Substitutions in a nanobody against an AlpA family protein

A patch of beta strands and short loops poses two chemical problems for a binder. Its nonpolar side chains offer surface to bury, while any backbone group that gets covered loses its hydrogen bonds to water and needs a new partner. Here the patch belongs to an AlpA family phage regulatory protein from Mesorhizobium, and the binder is a nanobody. All structures and binding outcomes below are computed, and none has been measured.

Target sequence: MVYDAGQAHIPSNSPRAHFLPASLVAERYSISLMTLWRWLRSDLGFPKPLYIGRNRYWLESDLATWEETRRAGSGLVQKGCHQ

Starting nanobody: QVQLQESGGGLVQAGGSLRLSCAASGSISSIKAMGWYRQAPGKEREFVAGIVGGIIEHYADSVKGRFTISRDNAKNTVYLQMNSLKPEDTAVYYCAVSTRLGVNINKASGSGAFYWGQGTQVTVSS

Residues are numbered sequentially along each chain, without an antibody numbering scheme. Each step alters the template, meaning the best design so far, and is compared with it. The first template is the starting nanobody, which has no reliably predicted position on the target.

The thing to know about the first substitution, aspartate in place of Asn104 in the binder's CDR3 loop, is that it weakens the predicted interaction. It adds negative charge at nearly the same size, but neither version docks convincingly, so no contact explains the loss.

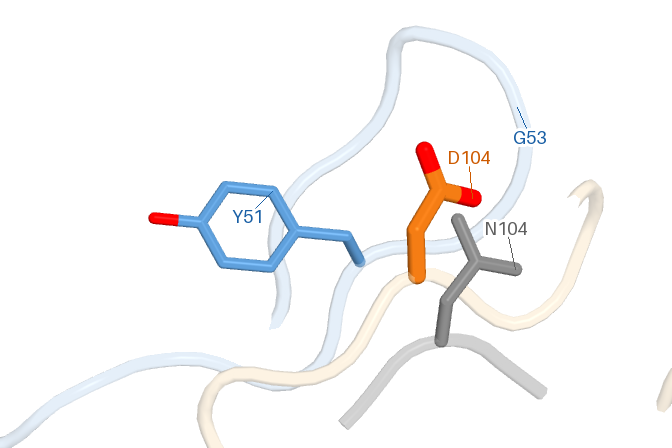
Aspartate in place of Asn104 near target Tyr51 and Gly53, with the old side chain gray, the new one orange and target residues blue. These views use one predicted model apiece and draw its polar contacts as dashes; only those that persist from model to model count as bonds in the text.

With serine in place of Gly102, also in CDR3, predicted binding weakens. Serine restricts the backbone more than glycine does, though the placement is too uncertain to say whether that matters.

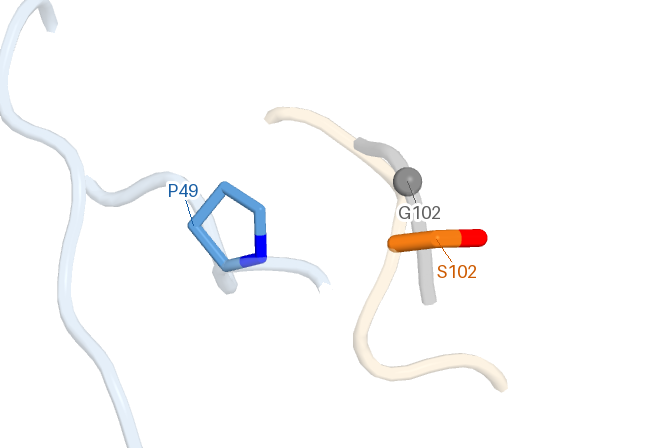
Serine in place of Gly102 near target Pro49, with the old binder laid onto the new pose.

What isoleucine in place of Gly50 in the binder's CDR2 produces is weaker predicted binding. A branched, nonpolar side chain appears where there was none, and the binder still finds no definite position.

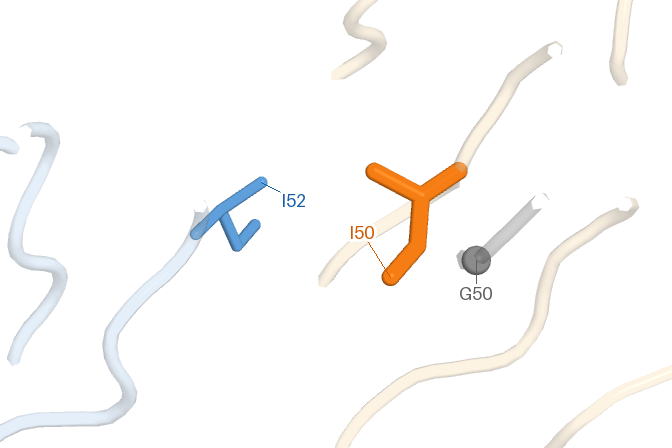
Isoleucine in place of Gly50, shown with target Ile52.

If tryptophan replaces that same Gly50, the target is expected to find the binder a looser partner. Both bulky replacements fare worse than glycine, which might reflect limited room, but there are no dependable contacts to check.

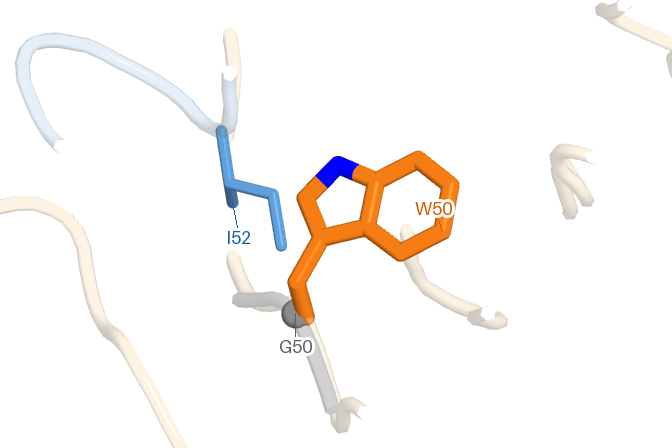
Tryptophan in place of Gly50 near target Ile52, with the old binder laid onto the new pose.

Under arginine in place of Gly102, predicted affinity goes down. The long, positive side chain leaves the docking as uncertain as serine does, and the starting nanobody remains the template.

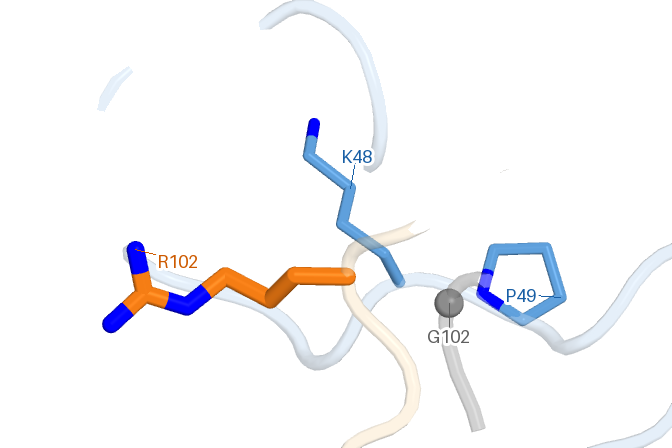
Arginine in place of Gly102, shown with target Lys48 and Pro49.

The next step pairs valine in place of Ile55 in CDR2 with lysine in place of Arg100 in CDR3, and it strengthens the predicted interaction. A well-defined complex emerges, in which Val55 rests against target Arg16 and Lys100 has no consistent partner. Both substitutions trim a side chain while keeping its character, and neither can be credited separately. Both enter the template.

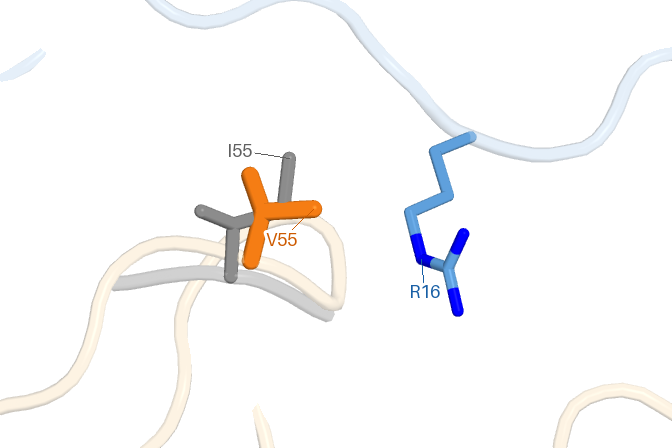
Valine in place of Ile55, shown with target Arg16.

With asparagine in place of Gly102 and aspartate in place of Asn104, predicted binding weakens sharply. In the template, Gly102 makes a backbone-to-backbone hydrogen bond with target Pro49, and Asn104 lies against target Tyr51. The variant loses its defined position altogether, and either change could be responsible.

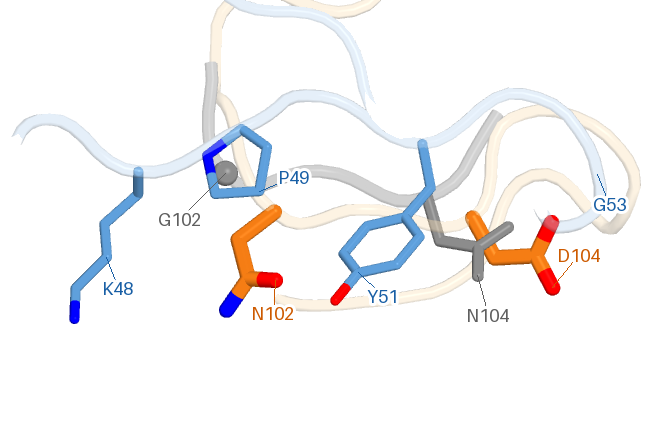
Asparagine in place of Gly102 and aspartate in place of Asn104, with target Lys48, Pro49, Tyr51 and Gly53.

What asparagine in place of Gly102 produces on its own is much weaker predicted binding. This substitution is therefore enough to unsettle the complex. Glycine's small size and flexibility may help the loop bring its backbone up to target Pro49.

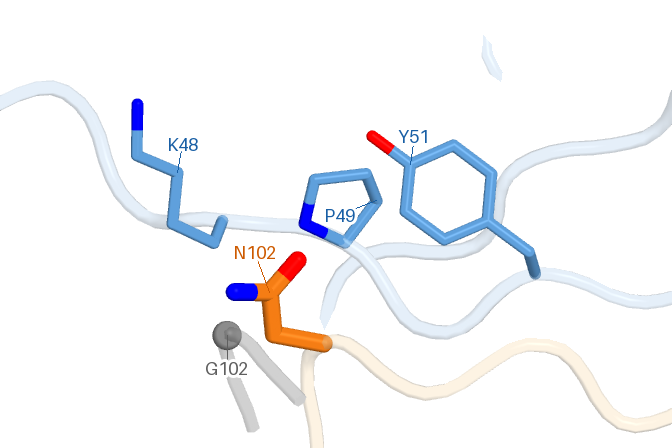
Asparagine in place of Gly102, with target Lys48, Pro49 and Tyr51.

If methionine replaces Asn104, the target is expected to find the binder a far looser partner. The contact with target Tyr51 gives way to uncertain docking. Methionine can pack well on aromatic rings, so the short, polar asparagine may be contributing something else, perhaps to loop shape.

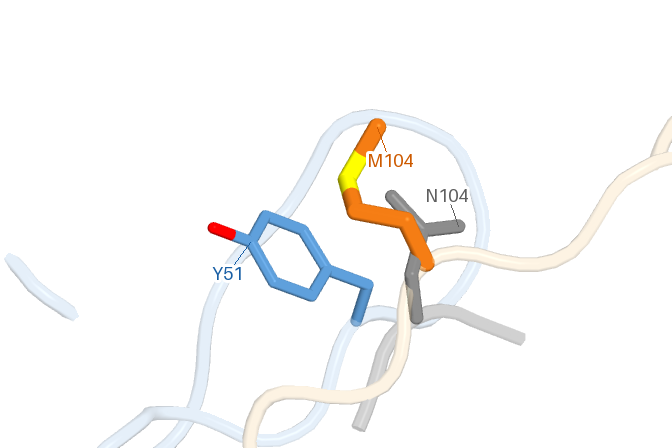
Methionine in place of Asn104, shown with target Tyr51.

Under leucine in place of Ile56 in CDR2, predicted affinity falls steeply. Isoleucine leans on target Tyr57, whereas the leucine variant has no dependable placement. The two residues are isomers, which suggests that the position of the branch matters here. The template still carries only Val55 and Lys100 as changes.

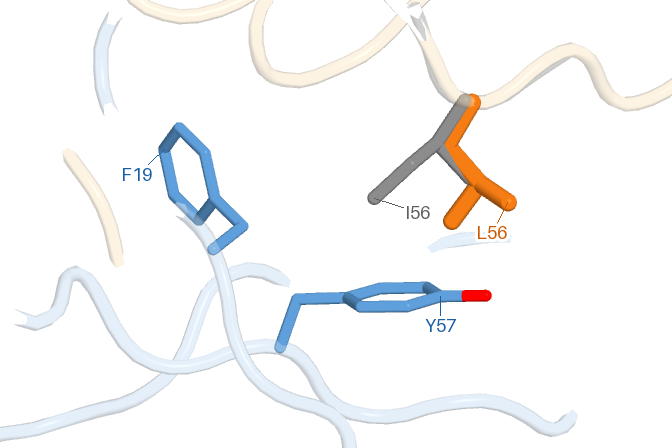
Leucine in place of Ile56 near target Phe19 and Tyr57, with the variant laid onto the earlier design's pose.

The thing to know about methionine in place of Leu101 in CDR3 is that it greatly strengthens the predicted interaction. Leucine touches target Phe19, Leu50 and Leu59. Methionine keeps these neighbors and also reaches Pro49 and Trp58 as the binder shifts position. Its longer, unbranched chain probably follows this nonpolar surface more closely. Met101 joins the template.

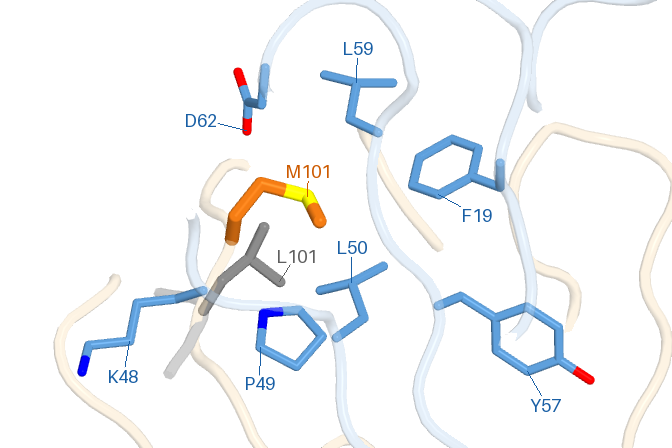
Methionine in place of Leu101, with target Phe19, Lys48, Pro49, Leu50, Tyr57, Leu59 and Asp62.

With proline in place of Met101 and leucine in place of Asn106, both in CDR3, predicted binding weakens drastically. The template has methionine's broad packing and a hydrogen bond from Asn106 to the backbone of target Gly53, while the variant no longer docks reliably. Proline is short and rigid, and leucine's side chain cannot hydrogen bond, so this step alone cannot apportion the loss.

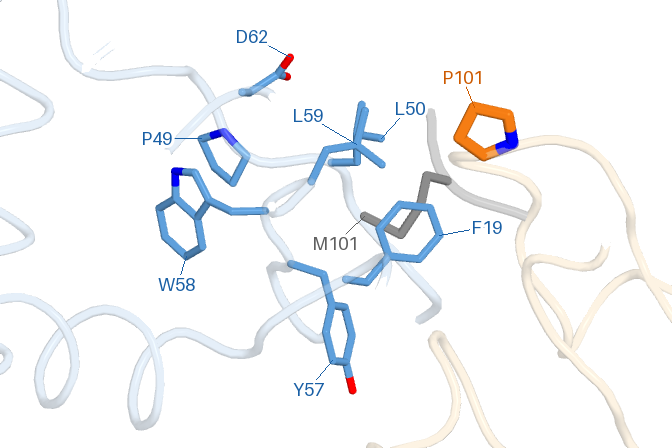
Proline in place of Met101, with target Phe19, Pro49, Leu50, Tyr57, Trp58, Leu59 and Asp62.

What phenylalanine in place of Ala33 in CDR1 produces is tighter predicted binding. Alanine only grazes target Leu50, and the ring only grazes Leu50 and Ile52. Elsewhere, binder Val52 gains packing on target Tyr57 and binder Ile105 on target Tyr51, while Asn104 eases away from Tyr51. The benefit may thus be indirect, with the ring settling the neighboring loops. Phe33 is carried forward.

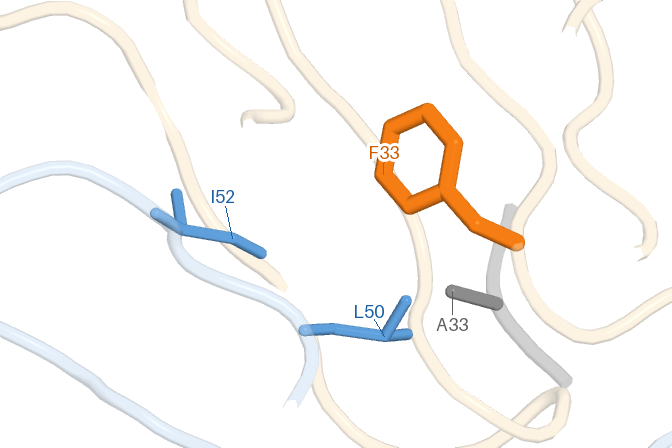
Phenylalanine in place of Ala33, with target Leu50 and Ile52.

If methionine replaces Gly54 in CDR2 and asparagine replaces Gly102, the target is expected to find the binder a looser partner. Position 54 has no lasting target contact in either form. This time Asn102 keeps the backbone bond to target Pro49 and touches Lys48, while binder Val103 meets target Leu50 in a shifted complex. Asparagine can evidently be accommodated in this template, and the contacts do not explain the decline.

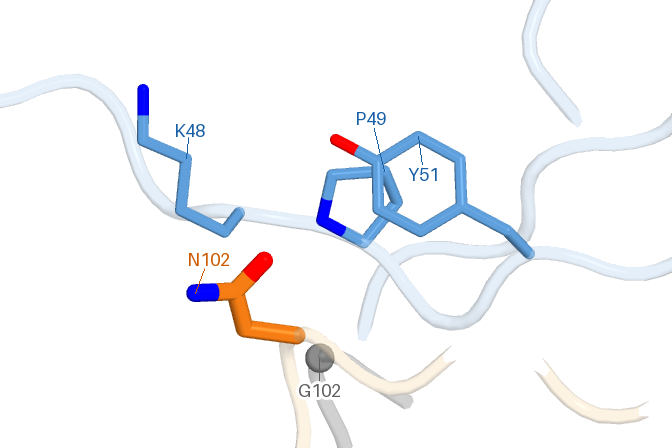
Asparagine in place of Gly102, with target Lys48, Pro49 and Tyr51.

Under serine in place of Val52 in CDR2 and threonine in place of Asn104, predicted affinity drops heavily. Valine spans target Phe19, Leu50 and Tyr57, but the small, polar serine retains only Phe19. Position 104 brushes target Tyr51 before and after. As the binder shifts, its His58 loses packing on target Asn55 and a hydrogen bond to Tyr57. New packing of binder Phe33 on Leu50 and binder Ile56 on Phe19 does not compensate. Lost nonpolar coverage is a plausible cause, though threonine may contribute.

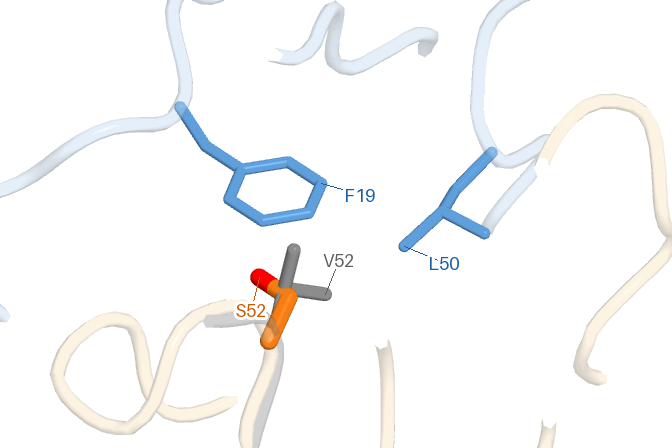
Serine in place of Val52 near target Phe19 and Leu50, with the old binder laid onto the new pose.

The thing to know about leucine in place of Asn106 alone is that it leaves the predicted interaction about the same. The binder shifts, and packing on target Ile52 and Gly53 replaces the hydrogen bond to the Gly53 backbone, apparently an even trade. This points to proline as the likelier culprit in the earlier pair, although the template has since changed. Asn106 stays.

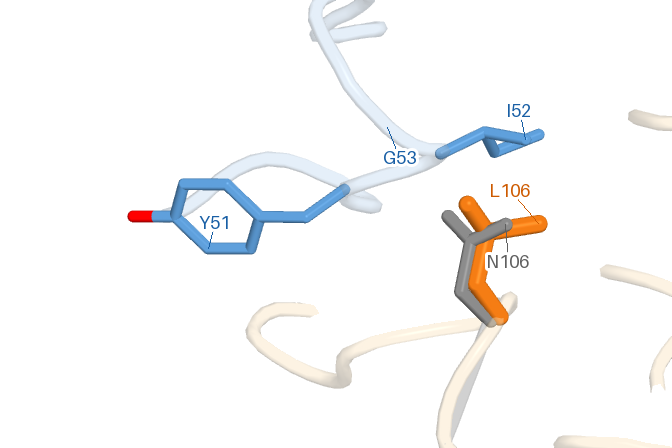
Leucine in place of Asn106, with target Tyr51, Ile52 and Gly53.

With isoleucine in place of the binder's Gly53 in CDR2 and aspartate in place of Asn106, predicted binding weakens. Isoleucine, like glycine, only skims target Phe19, and aspartate still hydrogen bonds to the backbone of target Gly53. The binder moves, bringing its Val55 onto target Phe19 and Tyr57 and its Asn104 onto Tyr51. However, binder Val52 leaves Tyr57, and His58 again loses its Asn55 packing and Tyr57 hydrogen bond. Those losses may outweigh the gains, but neither substitution can be singled out.

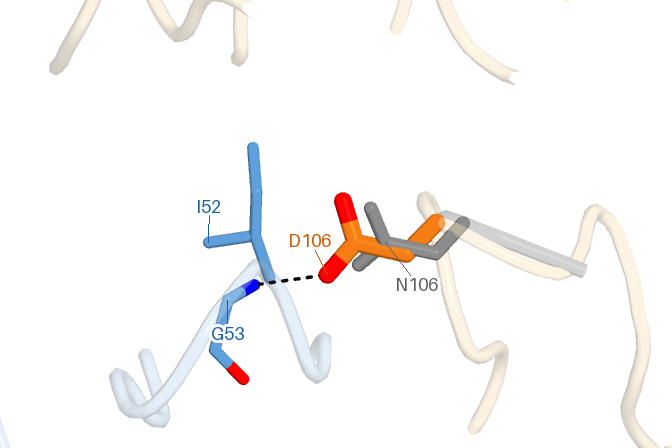
Aspartate in place of Asn106 near target Ile52 and Gly53, with the old binder laid onto the new pose.

The best design is therefore the template carrying Phe33, Val55, Lys100 and Met101. It is predicted to bind far better than the starting nanobody, through a confidently modelled interface.

Final nanobody: QVQLQESGGGLVQAGGSLRLSCAASGSISSIKFMGWYRQAPGKEREFVAGIVGGVIEHYADSVKGRFTISRDNAKNTVYLQMNSLKPEDTAVYYCAVSTKMGVNINKASGSGAFYWGQGTQVTVSS

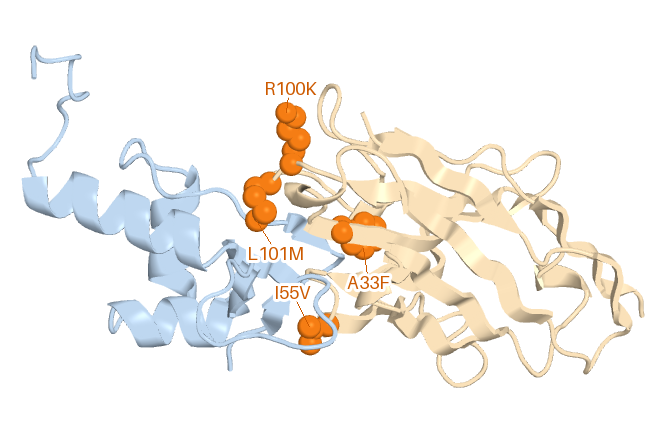
The final complex, with the target pale blue, the binder pale orange and side chains that differ from the start as orange spheres.

The predictions favor a binder that covers this target's nonpolar strand surface with well-fitted side chains. Flexible methionine at 101 reaches target Phe19, Pro49, Leu50, Trp58 and Leu59, with binder Lys32 also resting on Phe19 and Leu59. In CDR2, beta-branched Val52 covers target Phe19, Leu50 and Tyr57, and Ile56 adds to the packing on Tyr57. Binder His58 hydrogen bonds to that tyrosine and packs on target Ile52 and Asn55. Phenylalanine is preferred to alanine at binder position 33, despite little direct contact.

The models also favor a CDR3 that pairs with the target's backbone, through Gly102 to Pro49 and through Val103 and Ile105 to Tyr51, with Ile105 packing on Tyr51 and Ile52 as well. Binder position 106 accepts either a hydrogen-bonding asparagine or a nonpolar leucine. The predictions argue against replacing the binder's Gly102 or Asn104, putting leucine at 56 or, less certainly, adding bulk at 50. Proline at 101, serine at 52 and shifts that break His58's hydrogen bond also look best avoided, although that evidence comes only from paired substitutions.